# Mutational analysis of a minibinder against a MarR family repressor

The target was the MarR family 2-MHQ and catechol resistance regulon transcriptional repressor.

Target sequence: MRSEETQAETTGGEKITAAKLWLVLARASASVGTFIERSMGLKGFCLTDFMILEALLHKGPMTISAIGEKVLLASASMTSAIDRLEERKLVHRSLSAEDRRVRLVDLTCDGRRFIEDLFAQHVDDLENISTGISQEERKVLYVALKKIGFAAQAATPPLPGHGGKVT

Starting minibinder sequence: SAAEEELFRLVEQYLEAARRLYRMLKSGRGTDEEKRAVRQRMRELRARIKALAESTGLEDMISDP

All structures and binding outcomes described here were computed predictions, and none was measured experimentally.

Round 1. Arg19 to Glu was introduced into helix 1 of the starting binder, where the arginine lay against target Val123, Asp124 and Glu127 and formed a salt bridge with Asp124. Predicted binding was greatly weakened relative to the parent sequence, meaning the best design so far, and the mutation was dropped. No reliable bound arrangement emerged, probably because the charge reversal replaced an attraction with repulsion from two acidic residues.

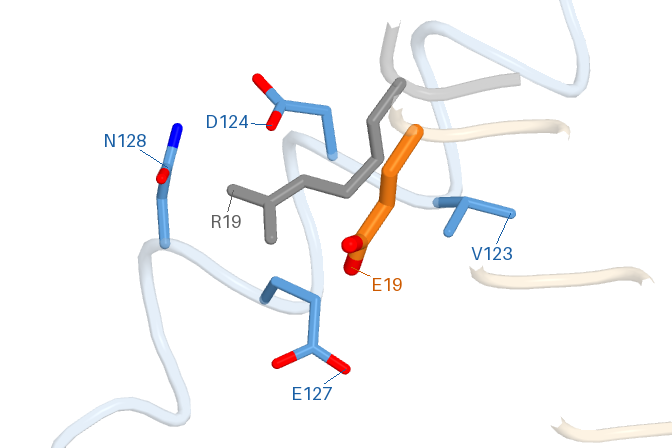
Arg19 to Glu, with the old side chain in gray, the new one in orange, and target Val123, Asp124, Glu127 and Asn128 in blue. Here and below, any dashes link polar atoms that lie close in one sampled model; the description keeps to bonds found in a majority of the models.

Round 2. Ala18 to Asp altered a small helix 1 residue nestled against target Phe119, Ala120 and Val123. Compared with the parent sequence, the computed outcome was strongly negative for binding, and alanine was retained. The variant could not be placed on the target with confidence. Burying a carboxylate among nonpolar side chains is costly, which probably accounted for the loss.

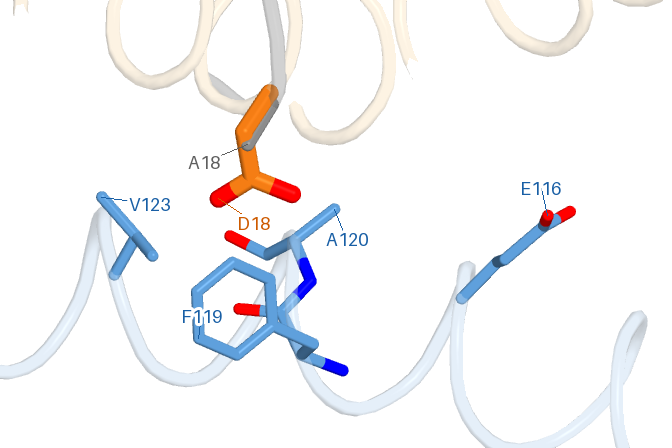
Ala18 to Asp, laid onto the earlier design's pose, with target Glu116, Phe119, Ala120 and Val123.

Round 3. Arg46 to Trp was made in binder helix 2. The arginine had contacted target Leu57 and His58 and paired with Glu116, while lying near the like charge of Arg112. In terms of predicted binding, the mutation was an improvement over the parent sequence and was carried forward. The tryptophan rested on target His58 and hydrogen bonded to its backbone, suggesting that a broad ring bearing a donor suited this site. Elsewhere, binder Arg39 and Asp64 gained salt bridges to target Glu116 and Lys70, respectively, and binder Met61 gained a backbone hydrogen bond to target Tyr142.

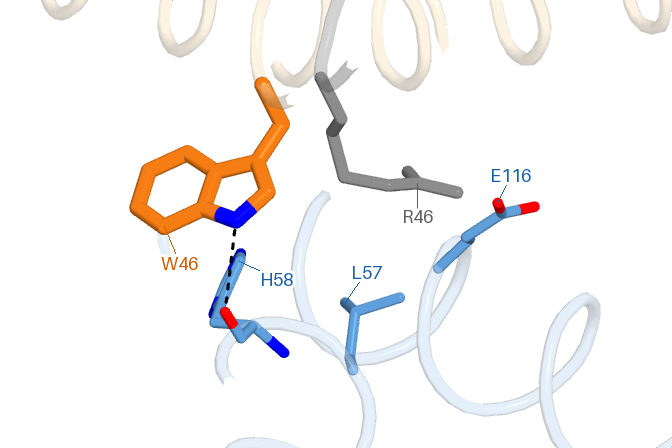
Arg46 to Trp, with target Leu57, His58 and Glu116.

Round 4. Pro65 to Ser changed the binder's terminal residue, which lay against target Gly149. Modelled engagement of the target was essentially unchanged, and the parent sequence was kept. The serine only grazed target Glu54, while binder Asp60, Met61 and Asp64 lost their respective polar links to target Lys146, Tyr142 and Lys70. These tail interactions therefore appeared to contribute little.

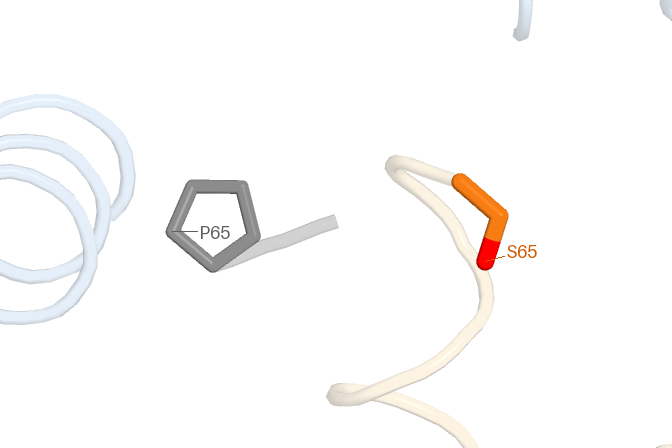
Pro65 to Ser, with the old binder laid onto the new pose and no target residue close enough to be drawn.

Round 5. Tyr22 to Met replaced a helix 1 ring that covered target Ala120, Gln121 and Asp124. With methionine in the binder, predicted affinity fell, so tyrosine stayed. Methionine reached the same residues, and binder Lys26 gained a salt bridge to target Asp124, while that between binder Asp64 and target Lys70 disappeared. A flexible chain may have covered this surface less effectively than a rigid ring.

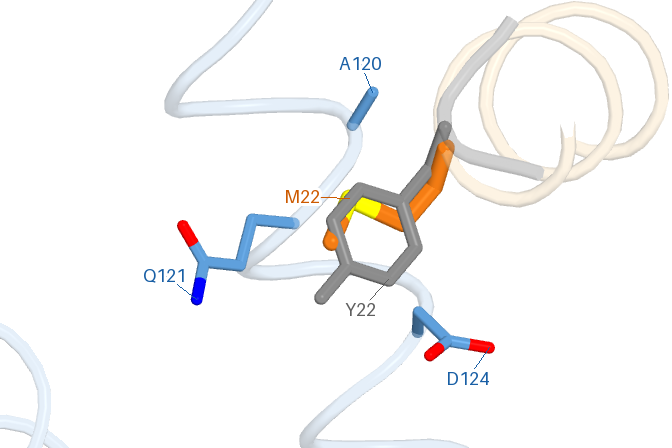
Tyr22 to Met, with target Ala120, Gln121 and Asp124.

Round 6. Tyr14 to Arg, Arg19 to Glu and Leu21 to Ala were combined in helix 1. The tyrosine had contacted target His58 and Phe119, hydrogen bonding to the former, the arginine had paired with target Asp124, and the leucine had touched target Ala120. Predicted binding was severely weakened relative to the parent sequence, and the set was discarded. No dependable complex was obtained. Arg19 to Glu had done comparable damage alone, so the effects of the other two mutations remained unknown.

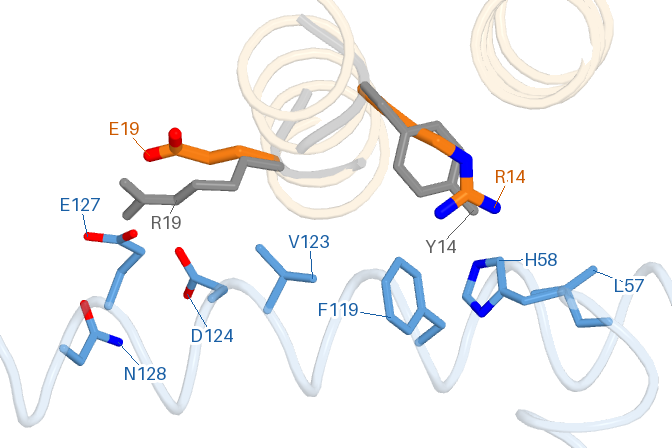
Arg19 to Glu and Tyr14 to Arg, laid onto the earlier design's pose, with target residues including His58, Phe119, Asp124 and Glu127.

Round 7. Asp64 to Gly was made in the binder's terminal loop, where the aspartate formed a salt bridge with target Lys70. Against the parent sequence, the computed outcome was positive for binding, and the mutation was adopted. Glycine made no persistent contact with the target, so the contacts did not explain the gain.

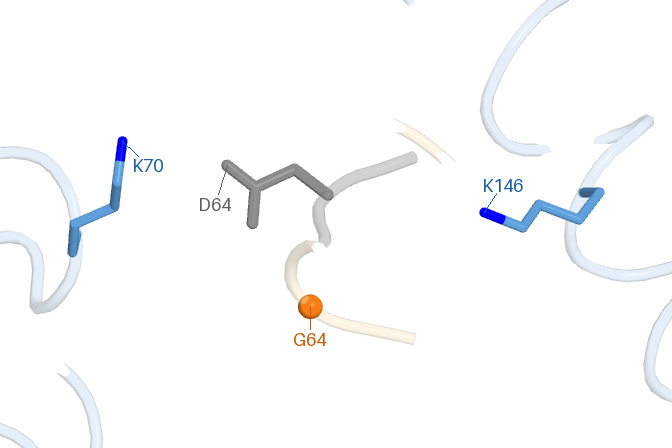
Asp64 to Gly, with target Lys70 and Lys146.

Round 8. Leu15 to Ile altered a helix 1 side chain lying against target Phe119 and Val123. For predicted binding, this was neither a gain nor a loss, and the parent sequence stood. Isoleucine kept the Val123 contact but no longer reached Phe119, suggesting some tolerance for a differently branched hydrophobic residue.

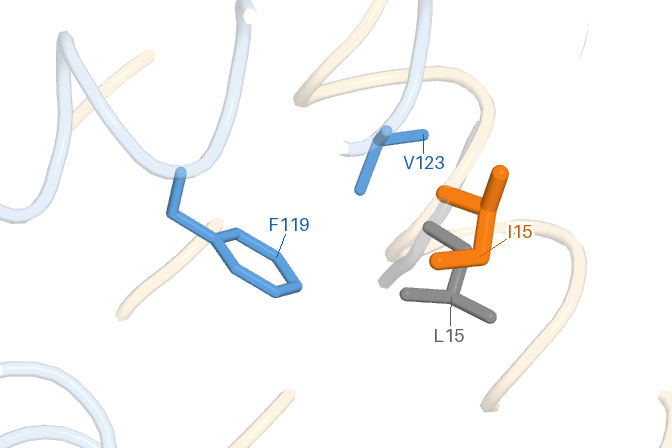
Leu15 to Ile, with target Phe119 and Val123.

Round 9. Ala18 to Trp revisited the binder position facing target Phe119, Ala120 and Val123. The outcome for modelled engagement was a large loss, and the mutation was rejected. The variant had no well-defined placement, probably because the indole could not fit where the helices approached closely. Together with the aspartate result, this implied a need for a small, nonpolar residue.

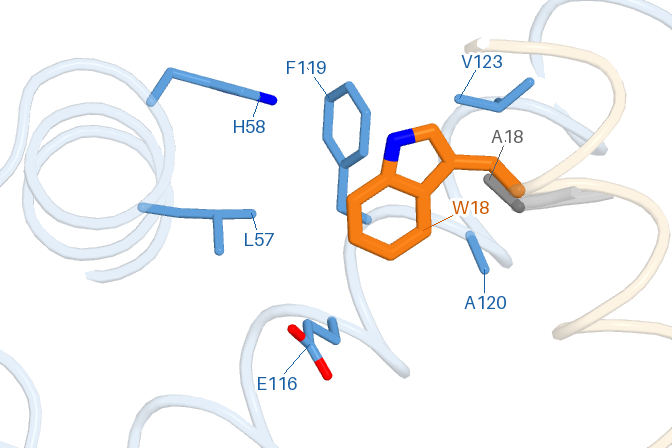
Ala18 to Trp, with target Leu57, His58, Glu116, Phe119, Ala120 and Val123.

Round 10. Arg19 to Tyr put an aromatic ring in place of the binder arginine that spanned target Val123, Asp124 and Glu127. Once it was introduced, predicted affinity fell sharply, and the parent sequence was retained. No convincing binding mode was found. Since a neutral replacement failed as the acidic one had, the arginine's positive charge and reach were probably important in themselves.

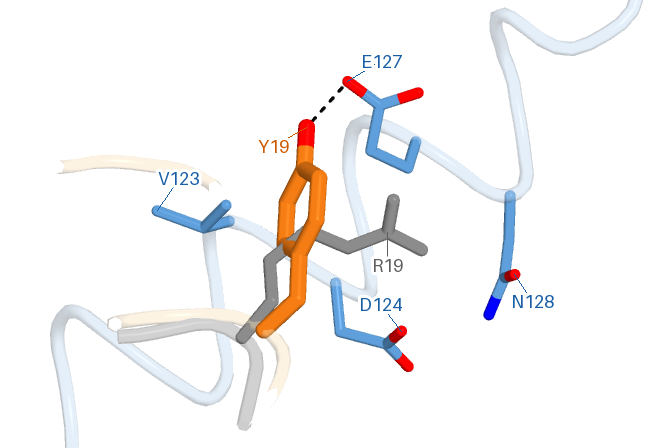
Arg19 to Tyr, with target Val123, Asp124, Glu127 and Asn128.

Round 11. Tyr22 to Phe, Leu25 to Gln and Arg39 to His were made together. In helix 1, the tyrosine had covered target Ala120, Gln121 and Asp124, and the leucine had touched Asp117. The helix 2 arginine had lain along target Arg113 and Glu116 and paired with Asp117. Predicted binding was weakened relative to the parent sequence, and none was kept. Phenylalanine preserved the ring's contacts, glutamine hydrogen bonded to target Asp117, and histidine did so to both Glu116 and Asp117. These bonds may not have compensated for the salt bridge, although no single mutation could be blamed.

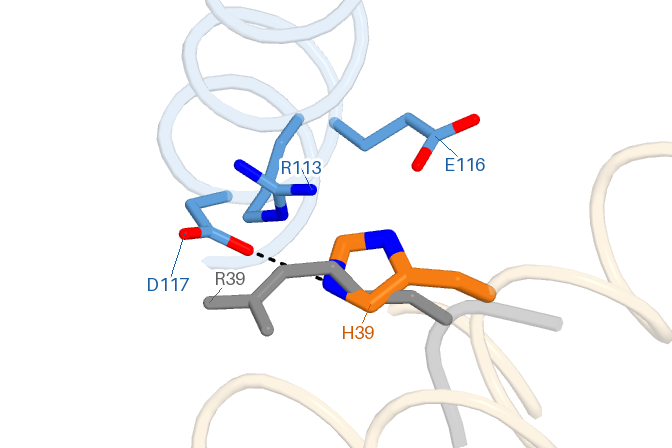
Arg39 to His, with target Arg113, Glu116 and Asp117.

Round 12. Tyr14 to Val, Leu15 to Arg and Arg19 to Tyr were combined in helix 1. The tyrosine had engaged target His58 and Phe119, the leucine Phe119 and Val123, and the arginine Val123, Asp124 and Glu127. The computed outcome was strongly negative for binding, leaving the parent sequence in place. The binder's position on the target became uncertain. Arg19 to Tyr could have sufficed to cause this, so little could be concluded about positions 14 and 15.

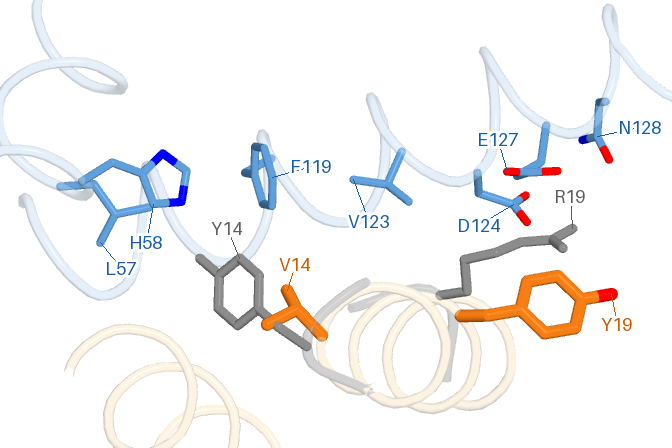
Arg19 to Tyr and Tyr14 to Val, laid onto the earlier design's pose, with target residues including His58, Phe119, Val123 and Asp124.

Round 13. Met42 to Lys changed a helix 2 residue that only brushed target Phe119. In terms of predicted binding, it was a large step backward from the parent sequence and was dropped. The lysine made marginal contact with target Glu116, and such slight contacts did not explain the loss. One possibility was that the charge disturbed a partly buried, nonpolar site.

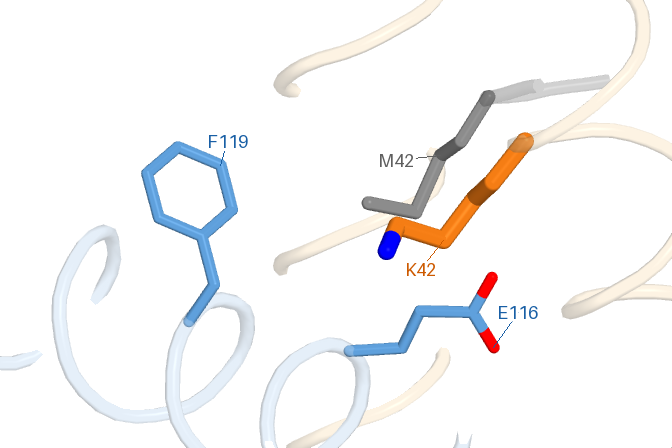
Met42 to Lys, with target Glu116 and Phe119.

Round 14. Arg36 to Glu reversed the charge of a helix 2 residue with no lasting target contact. The outcome for modelled engagement was an improvement, and the mutation entered the parent sequence. The glutamate just reached target Arg113. A more favorable electrostatic environment near that arginine seemed a likelier explanation than direct packing.

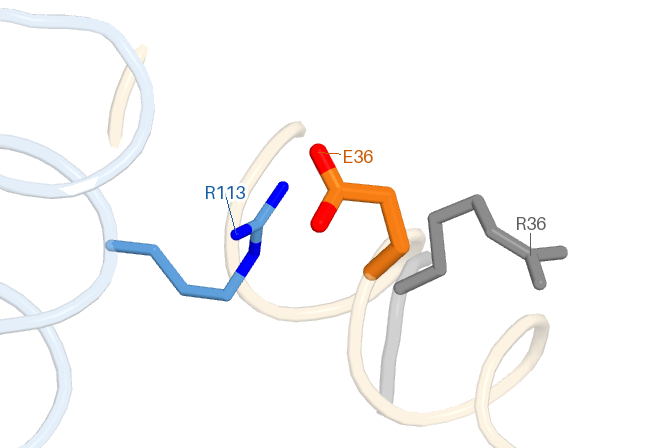
Arg36 to Glu, with target Arg113.

Round 15. Trp46 to Gln replaced the binder indole that lay on target His58 and bonded to its backbone. With glutamine in place, expected affinity dropped steeply, so tryptophan was retained. Glutamine hydrogen bonded to the backbone of target Leu57 but lost the packing against His58. This suggested that the ring surface mattered, and that a neutral hydrogen bonding group alone was insufficient.

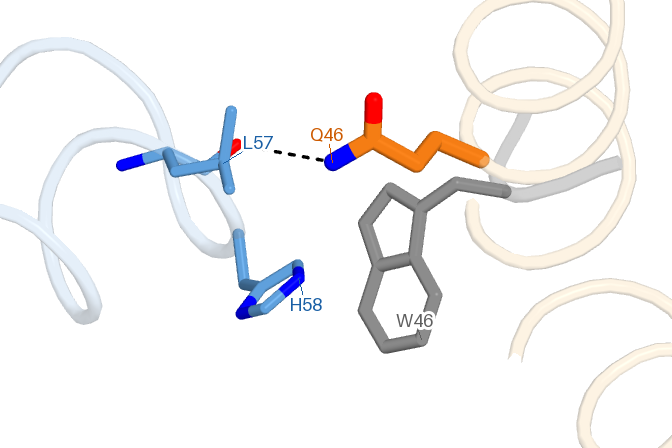
Trp46 to Gln, with target Leu57 and His58.

Round 16. Arg43 to Val was made in helix 2, where the arginine formed a salt bridge with target Glu116. Predicted binding was much weaker than for the parent sequence, and the mutation was discarded. Valine scarcely reached Glu116. Binder Arg39 gained a salt bridge to that glutamate, but apparently could not substitute for the one from position 43.

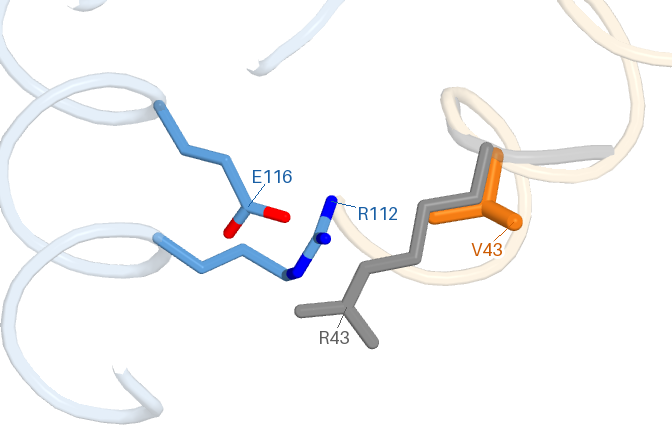
Arg43 to Val, with target Arg112 and Glu116.

Round 17. Val11 to Glu, Tyr22 to Trp and Gly30 to Ala were introduced together. Neither the helix 1 valine nor the loop glycine had consistently touched the target, whereas the tyrosine had covered target Ala120, Gln121 and Asp124. Compared with the parent sequence, the computed outcome was positive for binding, and all three were carried forward. Tryptophan contacted the same residues, and the other two positions still lacked stable target contacts. The larger ring may have improved coverage, or alanine may have stiffened the loop, but the contributions were not separated.

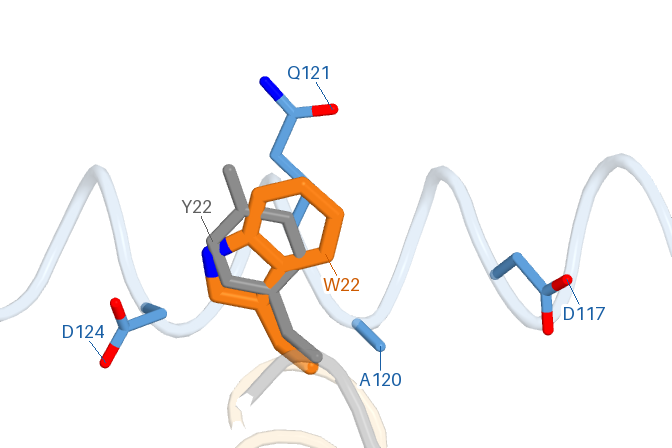
Tyr22 to Trp, with target Asp117, Ala120, Gln121 and Asp124.

Round 18. Met61 to Trp enlarged a helix 3 residue in glancing contact with target Tyr142 and Lys146. For predicted binding, it was neither a gain nor a loss, and the parent sequence was kept. Tryptophan touched the same pair just as lightly, suggesting that its extra bulk found little surface to engage.

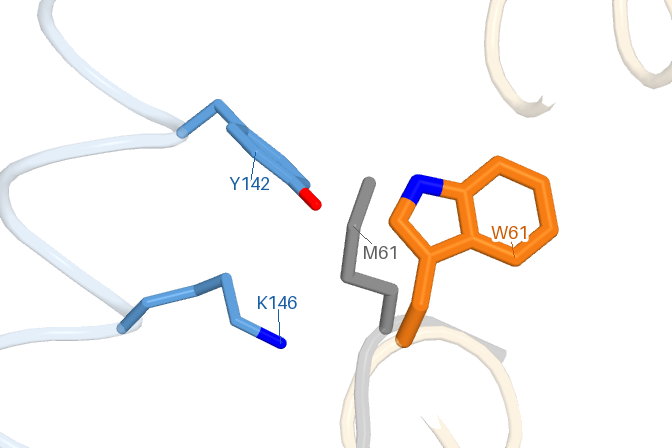
Met61 to Trp, with target Tyr142 and Lys146.

Round 19. Leu15 to Tyr, Trp22 to Tyr and Leu25 to Lys were combined in helix 1. Binder Leu15 had contacted target Phe119 and Val123, Trp22 had covered target Ala120, Gln121 and Asp124, and Leu25 had touched target Asp117. The outcome for modelled engagement was a loss relative to the parent sequence, and the set was rejected. All three positions kept their partners, and the lysine added a salt bridge to Asp117. Binder Phe8 also reached target Tyr142 and binder Arg23 paired with target Asp124, while binder Arg39 no longer rested on target Arg113. The contacts did not readily explain the loss, which was consistent with a preference for tryptophan at position 22 but did not establish it.

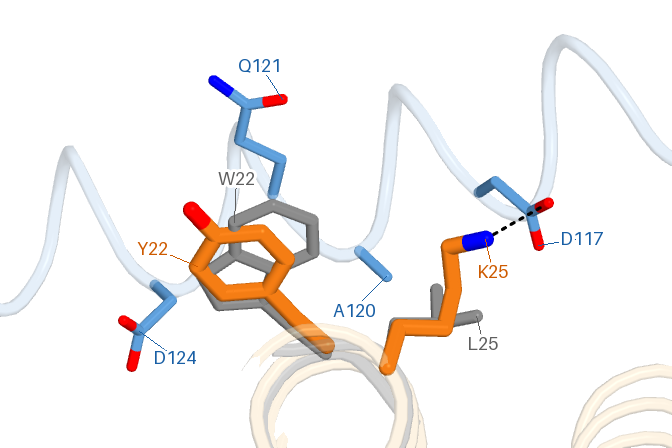
Trp22 to Tyr and Leu25 to Lys, with target Asp117, Ala120, Gln121 and Asp124.

The best design overall was that of round 17, carrying Val11 to Glu, Tyr22 to Trp, Gly30 to Ala, Arg36 to Glu, Arg46 to Trp and Asp64 to Gly. Its predicted binding was far better than that of the starting design, and its interface was modelled with confidence.

Final sequence: SAAEEELFRLEEQYLEAARRLWRMLKSGRATDEEKEAVRQRMRELWARIKALAESTGLEDMISGP

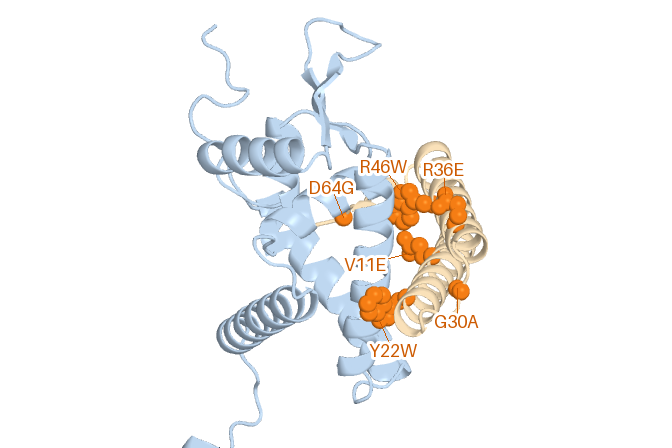
The whole final complex, with the target in pale blue, the binder in pale orange and side chains that differ from the start as orange spheres.

Overall, the predictions favored an interface carried by binder helices 1 and 2. In helix 1, this meant a small alanine at position 18 against target Phe119, Ala120 and Val123, leucine or isoleucine at 15, arginine at 19 for target Asp124, and an aromatic ring at 22, with tryptophan in the best design. Binder Tyr14, Leu21 and Leu25 completed this face but were never varied alone. In helix 2, the predictions favored tryptophan at 46 against target His58, arginine at 43 for target Glu116, methionine over lysine at 42, and glutamate over arginine at 36, near target Arg113. The pairing of binder Arg39 with target Asp117 was retained, though tested only in combination.

The binder's C-terminal region was more permissive, and glycine was favored over a salt-bridging aspartate at 64. The changes to avoid, according to the predictions, were bulk or negative charge at position 18, removal of the arginines at 19 and 43, positive charge at 42, and flexible chains in place of the rings at 22 and 46.